# Redesigning a Minibinder Against a Sigma-70 Region 2 Domain

The target is an RNA polymerase sigma-70 region 2 domain-containing protein from Micrococcales. Sigma factors of this family guide RNA polymerase to promoters.

Target sequence: MSTDNEIIERSRESPGAFAEVFDRHARTVHRYAARRLDAGVADDVMSETFLVAFERRTAFDGSANALPWLLGIATNLIKKHAPLEARAWKGNFQC

The starting binder is a 94-residue minibinder.

Starting design: EEEEGRFRLRLIDSALRRIKSLPPDKAADVLFFLVAMALGLDPEDFRDLVHRLADLAKPLGVDVLEEFRRRFKDDGSGEFFRKVERILEFILRR

Structure prediction before any mutation:
Amino acid sequence: MSTDNEIIERSRESPGAFAEVFDRHARTVHRYAARRLDAGVADDVMSETFLVAFERRTAFDGSANALPWLLGIATNLIKKHAPLEARAWKGNFQC
Amino acid sequence: EEEEGRFRLRLIDSALRRIKSLPPDKAADVLFFLVAMALGLDPEDFRDLVHRLADLAKPLGVDVLEEFRRRFKDDGSGEFFRKVERILEFILRR
């Protein structure tokens, strides 16, 4: 079984190979988002995570397991989808 | 399972919305990735996706079929390439 690094390196010349990274990790990334967001938004975060990962696949650090990298991307996207109240509190120290 | 199909469709929808904001070279990479993702779909969904890709590619100045041929011809893929190429030709002729 190929490591995630091997698959991601192959995806540089054959973009379709990245589908295996999606197949391996999509459920886990979706569950991660669904614990923090409504189901429909979690679907969006899951899909956006993999699209961002695909676009940035040349910057991947070569780890055998891409999940930490994918969850890092998902975390940033979750912050963008956070409820308005949560974003306002984070960016404002006043009541 | 059905959940896996839903995830593929959601990714494809997200990519179609994003492709308008990409440079042509990056858009071509995404289109190629989406064709691979679509091969796991039912034939009806695949046909619909290919038509949507063609519509989005026209404003970008990218001929979806010609870009697919260029990438796979250089890659040297055989049976998989021809199967996808014939499906694209059939759908896009319409």

Every structure and every binding outcome described here was computed by prediction, not measured at the bench.

In the starting model, the binder's first two helices lay across the helices of the target. Helix 1 was rich in charge: E3 formed a salt bridge with the target's R27, R6 with D43, R8 with D23, and R10 with D43 and D44. Between these, F7 and L11 lay against a patch that included the target's F22. Helix 2 was more greasy. Its F32, F33, A36 and M37 covered the target's S14 to F22 and F54, while D29 formed a salt bridge with R57. Each variant below was built on the best design so far and compared with it.

1. Binding with A15S/L22I was predicted to worsen, so the starting design stayed the best so far. In helix 1, A15 had rested on the target's L51; S15 only grazed L51 and S47. In the loop after it, L22 had brushed E55, and I22 lost even that. R6 and R10 also gave up salt bridges with D43 and D44 respectively. Polar serine was probably a poorer partner for leucine than alanine.

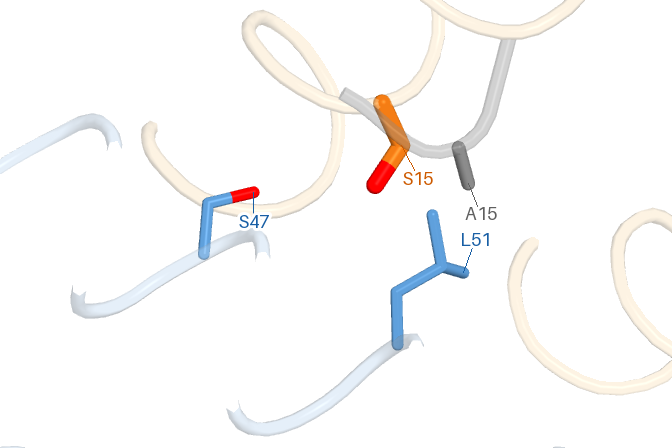
A15S, with the old side chain in gray, the new one in orange and the target's S47 and L51 in blue. Only one of the repeated predictions is pictured each time, with dashes for its possible hydrogen bonds; the discussion ignores those that don't recur across predictions.

2. The R17D/D29T variant's grip on the target was predicted to be looser than before, and neither mutation was kept. R17, in helix 1, touched nothing on the target before or after its change. In helix 2, D29 had paired with the target's R57 and rested on F54, whereas T29 merely skimmed F54. The binder also shifted, trading some helix 1 contacts for others. Uncharged threonine could not replace the salt bridge, which may have contributed.

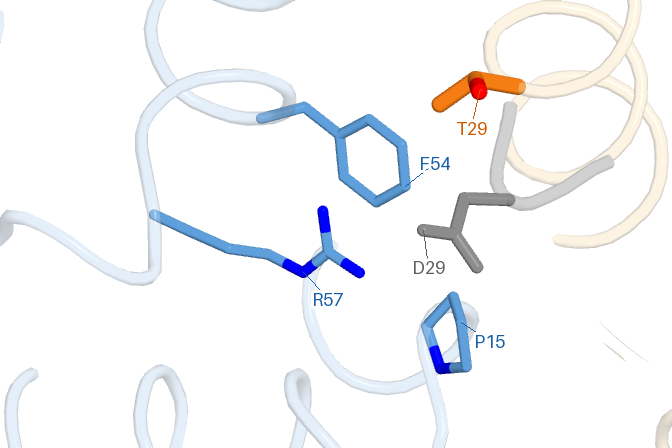
D29T, shown with the target's P15, F54 and R57.

3. The R10S/S14F/M37V substitution was predicted to enhance affinity for the target, and all three mutations were carried forward. In helix 1, R10 gave up its salt bridges with the target's D43 and D44, but S10 hydrogen-bonded to D43's backbone and to S47. S14 had hydrogen-bonded to S47; F14 covered S47, E48 and L51. In helix 2, V37 kept M37's contacts with A19 and F22. The larger apolar surface of F14 may have helped, though the three changes were not separated.

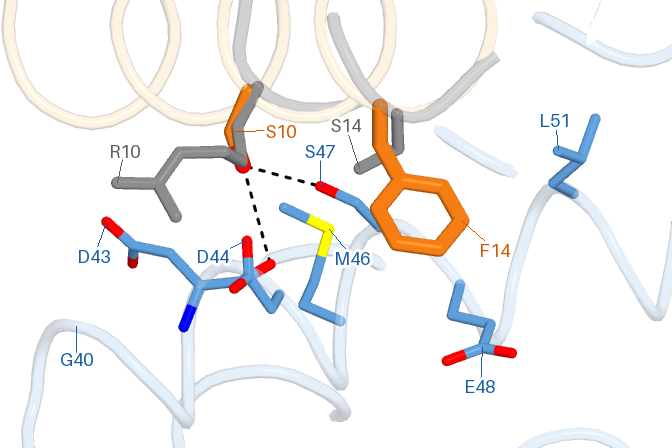
R10S and S14F, shown with the target's G40, D43, D44, M46, S47, E48 and L51.

4. For variant F14A/V30L, the predicted affinity was at parity with the best design so far, which was left unchanged. A14 lost most of F14's contact in helix 1, only skimming the target's S47 and L51. In helix 2, L30 kept V30's contact with F54 but not the one with L51. The binder's L11 now reached L51, which may have offset part of the loss.

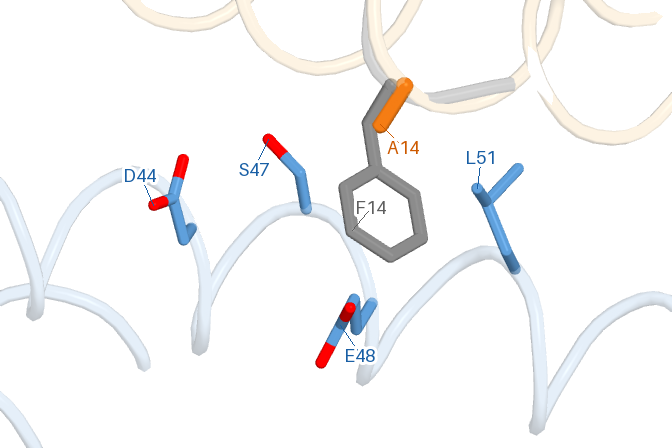
F14A, shown with the target's D44, S47, E48 and L51.

5. The L22K/A36V variant's affinity for the target was estimated to be higher than that of the running best, and both mutations were carried forward. In the loop, L22 had only brushed the target's E55; K22 formed a salt bridge with it. In helix 2, V36 kept A36's contact with G16 and added A19. A positive charge facing a negative one, and a larger apolar side chain, both plausibly suited their sites.

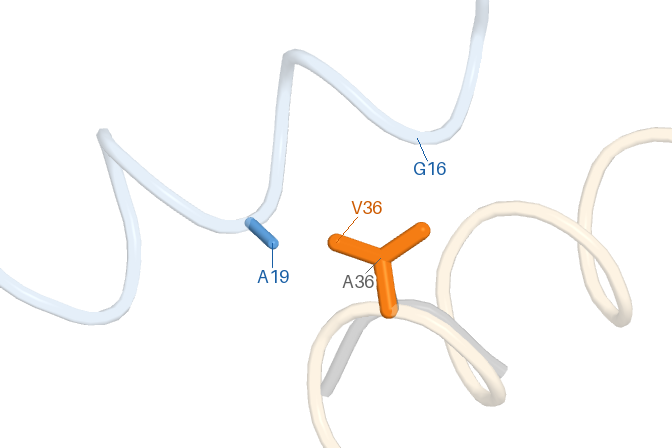
A36V, shown with the target's G16 and A19.

6. One would expect the F14I/F33A variant, compared with the running best, to bind the target far more weakly, and it was set aside. F14 had covered the target's S47, E48 and L51 from helix 1, and F33 had sat against F18, A19 and F54 from helix 2. The prediction settled on no reliable placement for the variant, so new contacts cannot be read. Shrinking F33 to alanine removed much apolar surface, a possible cause.

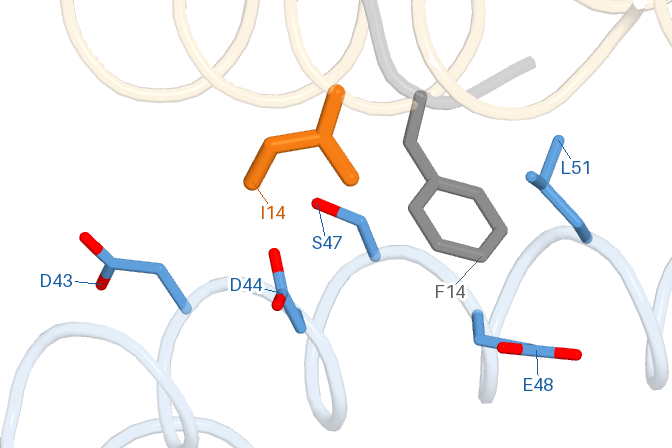
F14I, shown with the target's D43, D44, S47, E48 and L51.

7. Binding with F7Y/F81Y was predicted to hold, and the best design so far was retained. In helix 1, Y7 kept F7's contacts with the target's A26, R27, H30 and M46 and added a hydrogen bond to H30. Position 81, in helix 5, touched nothing on the target with either residue. Tyrosine is aromatic like phenylalanine, which probably explains why the site accepted it.

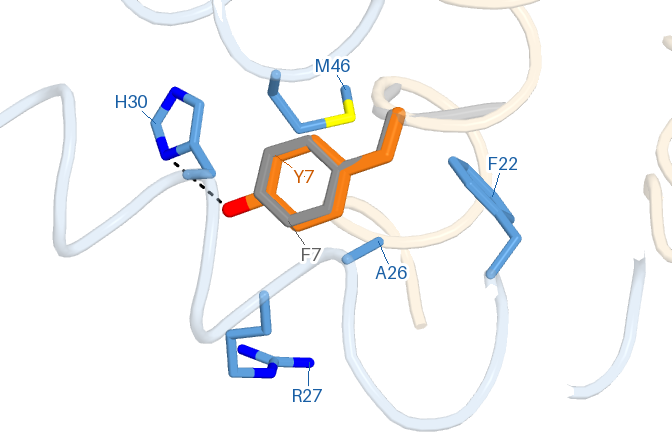
F7Y, shown with the target's F22, A26, R27, H30 and M46.

8. The S10T/D29Y variant's grip on the target was predicted to be far looser than before, and neither mutation was kept. In helix 1, S10's hydrogen bonds to D43's backbone and to S47 disappeared, and T10 lay against D43 and M46 instead. In helix 2, D29 had paired with the target's R57; Y29 moved to L51 and E55. The whole binder shifted. Loss of the negative charge at position 29 may have mattered, but the two changes cannot be separated.

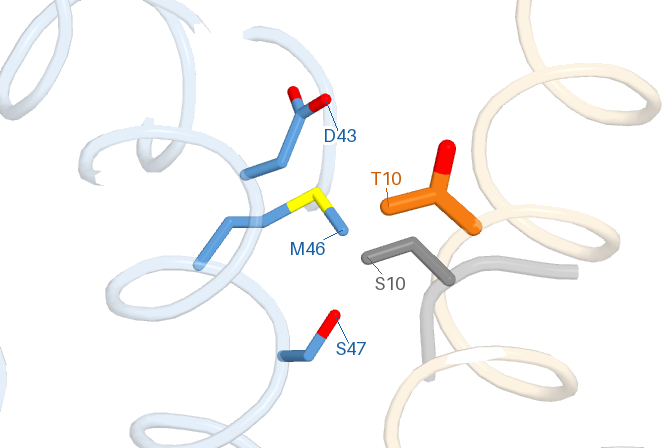
S10T, shown with the target's D43, M46 and S47.

9. The R6Y/F7Y substitution was predicted to be neutral with respect to affinity for the target, so the best design so far stood. Both positions are in helix 1. R6 had formed a salt bridge with the target's D43; Y6 kept hold of D43 through a hydrogen bond and direct contact. Y7 again covered F7's patch and hydrogen-bonded to H30. The binder's E4 lost a salt bridge with R27. Polar contact with D43 may have stood in for the charge pair.

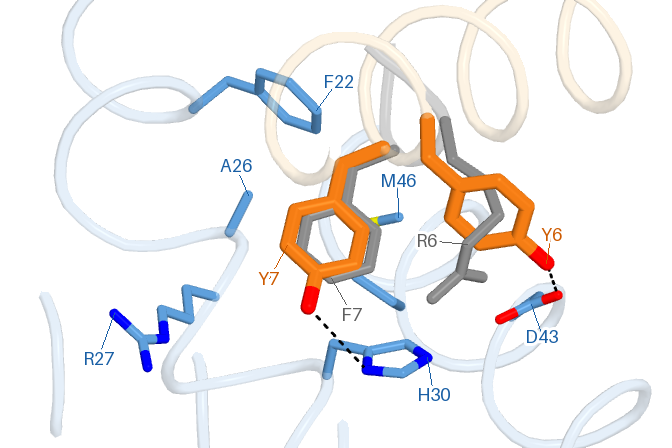
F7Y and R6Y, shown with the target's F22, A26, R27, H30, D43 and M46.

10. For variant F7K/V37L, a loss of affinity was predicted, and the best design so far was unchanged. K7, in helix 1, still touched the target's A26, R27, H30 and M46, and F22 besides. L37, in helix 2, kept V37's contacts with A19 and F22. Elsewhere, E3 lost its salt bridge with R27, and S10 its hydrogen bond to D43's backbone. Lysine placed a positive charge beside the target's R27, also positive, which was probably unfavorable.

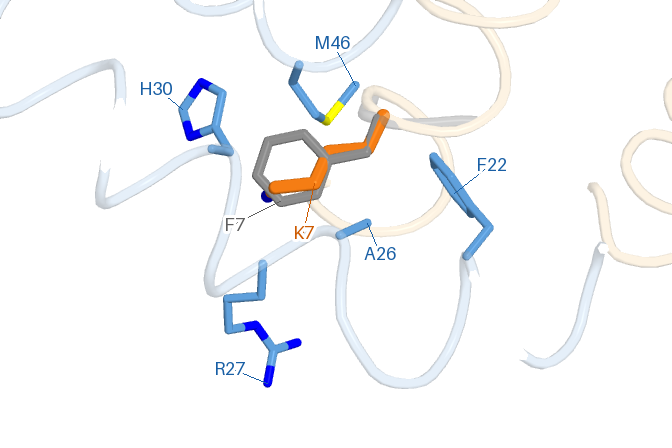
F7K, shown with the target's F22, A26, R27, H30 and M46.

11. The D29I/F72Y variant's affinity for the target was estimated to be far lower than that of the running best, and it was not kept. In helix 2, D29 had touched the target's P15 and F54 and paired with R57; I29 had no lasting contact. In helix 4, F72 had rested on P15, and Y72 did not. The binder also shifted. Isoleucine cannot form a salt bridge with R57, a likely part of the cost.

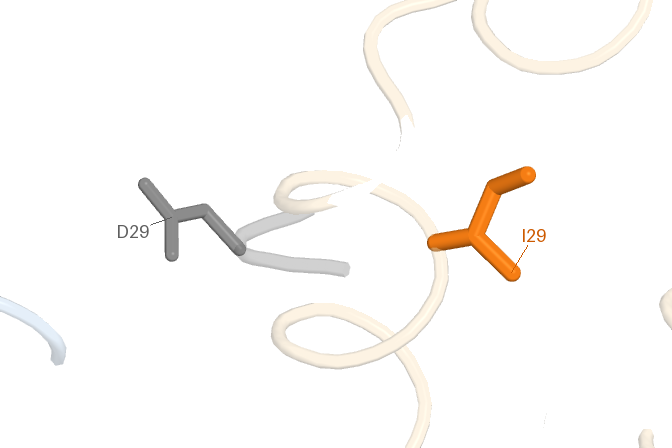
D29I, with the old binder laid onto the new pose and no target residue close enough to be drawn.

12. One would expect the L11Y/V37F variant, compared with the running best, to bind the target much more weakly, so neither mutation was adopted. In helix 1, Y11 covered the target's F22, S47, F50 and L51, more than L11 had, but the backbone hydrogen bond to S47 was gone. In helix 2, F37 still met A19 and F22. The listed contacts do not fully explain so large a drop; the bulkier side chains may have fitted poorly.

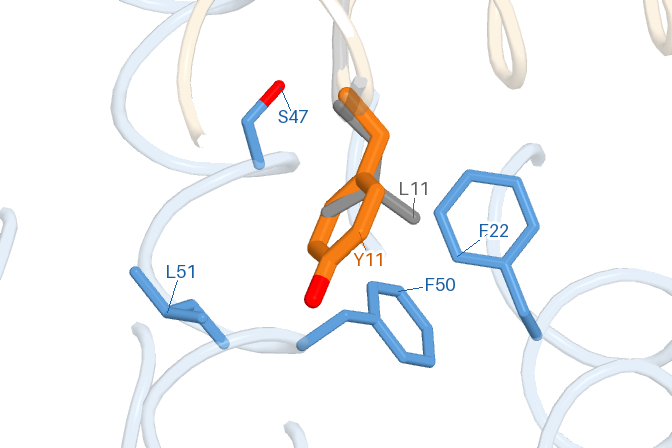
L11Y, shown with the target's F22, S47, F50 and L51.

13. Binding with F14G/D29N was predicted to worsen greatly, and the best design so far remained in place. G14, in helix 1, lost all of F14's contact with the target's S47, E48 and L51. N29, in helix 2, lost P15, F54 and the salt bridge with R57, only grazing E55. Asparagine is close to aspartate in size but uncharged, so the missing charge is a plausible factor.

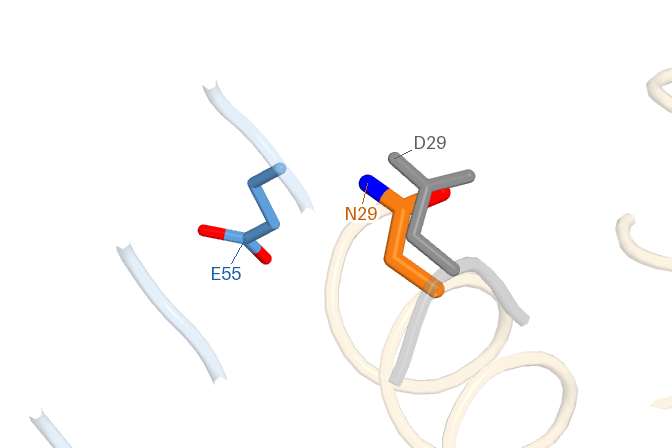
D29N, with the old binder laid onto the new pose and the target's E55 drawn.

14. The D29E/F80I variant's grip on the target was predicted to be tighter than before, and both mutations were carried forward. In helix 2, E29 kept every contact of D29: the target's P15 and F54, and the salt bridge with R57. Position 80, in helix 5, touched nothing on the target before or after. Glutamate preserved the negative charge, but the contacts do not show why the prediction improved.

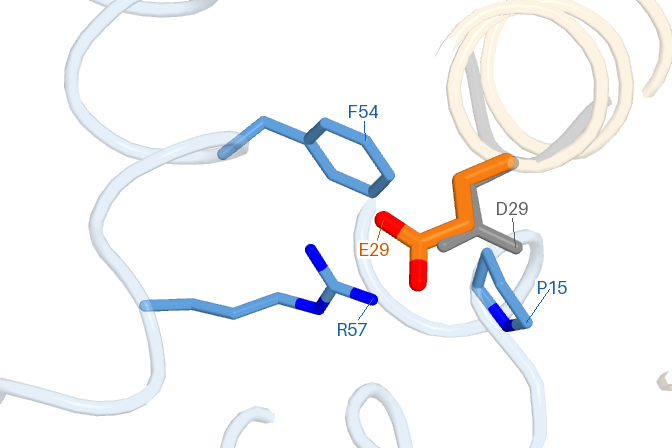
D29E, shown with the target's P15, F54 and R57.

15. The R8A/K22R/F72L substitution was predicted to reduce affinity for the target, and none of it was kept. In helix 1, R8 had paired with the target's D23; A8 only grazed F22. In the loop, R22 preserved K22's salt bridge with E55. In helix 4, L72 lost F72's contact with P15. The lost charge pair at position 8 may have contributed, as may the change at 72.

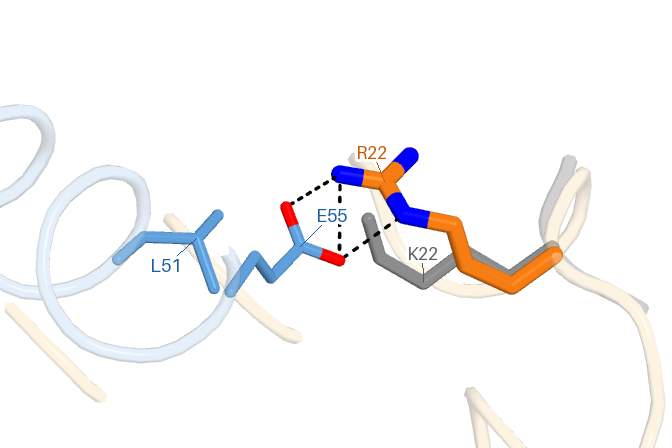
K22R, shown with the target's L51 and E55.

16. For variant L11K/E29M/F72M, a large loss of affinity was predicted, and the best design so far held its place. L11 had lain against the target's F22 and S47 from helix 1, E29 had paired with R57 from helix 2, and F72 had met P15 from helix 4. No trustworthy placement emerged, so the new contacts are unknown. Putting a charge at an apolar site and removing one from a salt bridge were both plausible burdens.

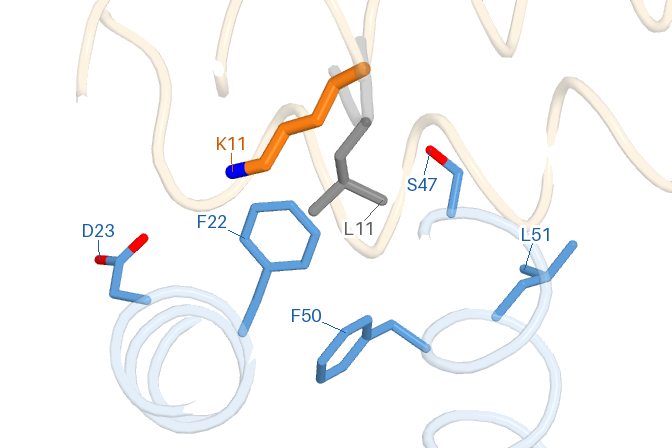
L11K, shown with the target's F22, D23, S47, F50 and L51.

17. The F7M/F32Y/D75F variant's affinity for the target was estimated to be lower than that of the running best, which was kept. In helix 1, M7 touched the same target residues as F7: A26, R27, H30 and M46. In helix 2, Y32 held P15 and G16 and added S14. In helix 4, F75 lost D75's faint contact with E13. These contacts do not account for the decline, though methionine's lack of an aromatic ring may have played a part.

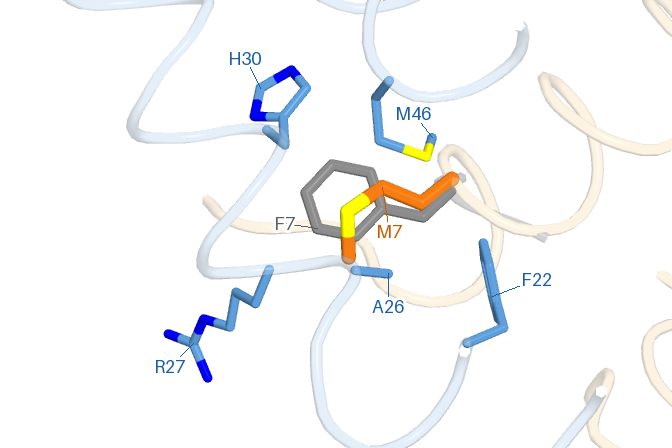
F7M, shown with the target's F22, A26, R27, H30 and M46.

18. One would expect the E3R/R6H variant, compared with the running best, to bind the target just as tightly, and the best design so far was not replaced. Both positions are in helix 1. R3 lost E3's salt bridge with the target's R27 and only skimmed it. H6 replaced R6's salt bridge with D43 by a hydrogen bond and direct contact. Keeping a polar partner for D43 may have helped offset the loss at position 3.

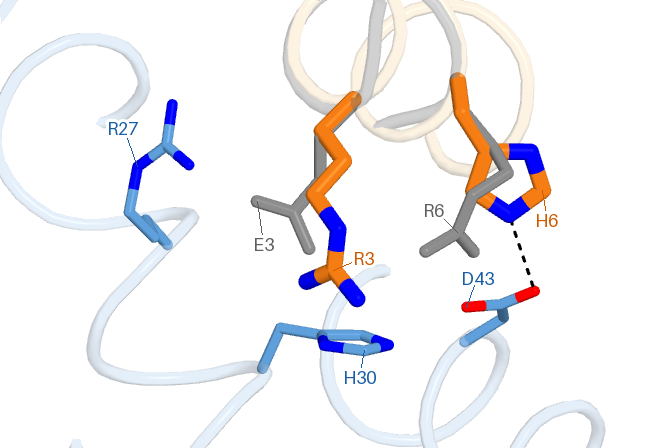
R6H and E3R, shown with the target's R27, H30 and D43.

The best design overall was therefore the one reached with D29E/F80I. It carried R10S, S14F, L22K, D29E, A36V, M37V and F80I, and was predicted to bind far more tightly than the starting design.

Final design: EEEEGRFRLSLIDFALRRIKSKPPDKAAEVLFFLVVVALGLDPEDFRDLVHRLADLAKPLGVDVLEEFRRRFKDDGSGEIFRKVERILEFILRR

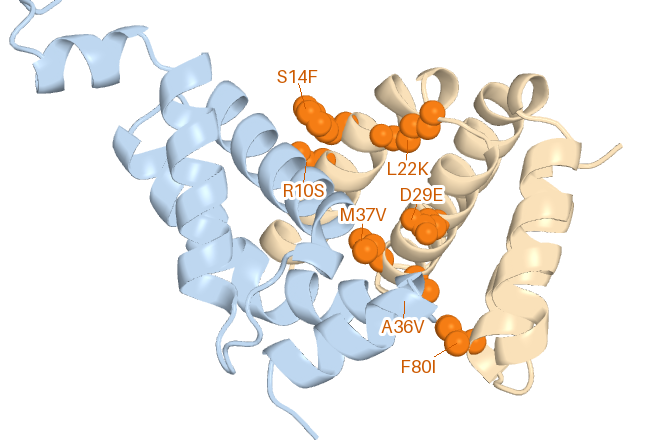
The whole final complex, with the target in pale blue, the binder in pale orange and the side chains that differ from the start as orange spheres.

**What this target wants from a binder**

The predictions favor a two-helix interface with apolar contacts at its center and charges matched around them. In helix 1, position 7 favors an aromatic residue against the target's A26, R27, H30 and M46: tyrosine was tolerated twice, while lysine and methionine appeared only in weaker variants. Position 11 favors leucine, since tyrosine and lysine both came with large predicted losses. Serine at 10 suits D43 and S47. Phenylalanine at 14 belongs to the best design, yet alanine there, alongside V30L, cost nothing overall.

In helix 2, position 29 favors an acid facing R57; all five uncharged replacements came with predicted losses. Small or medium apolar residues suit 36 and 37, near G16, A19 and F22, and F33 is best left large. A positive residue at 22 can pair with E55, and phenylalanine at 72 can rest on P15.

Some positions are forgiving. Position 6 accepted arginine, tyrosine or histidine opposite D43, and even reversing the charge at 3 was tolerated alongside R6H. What the predictions advise against is losing the acid at 29, placing a positive charge at 7 or 11, and trimming several contact residues at once. Most mutations were tested together, so these remain preferences, not proven rules for single positions.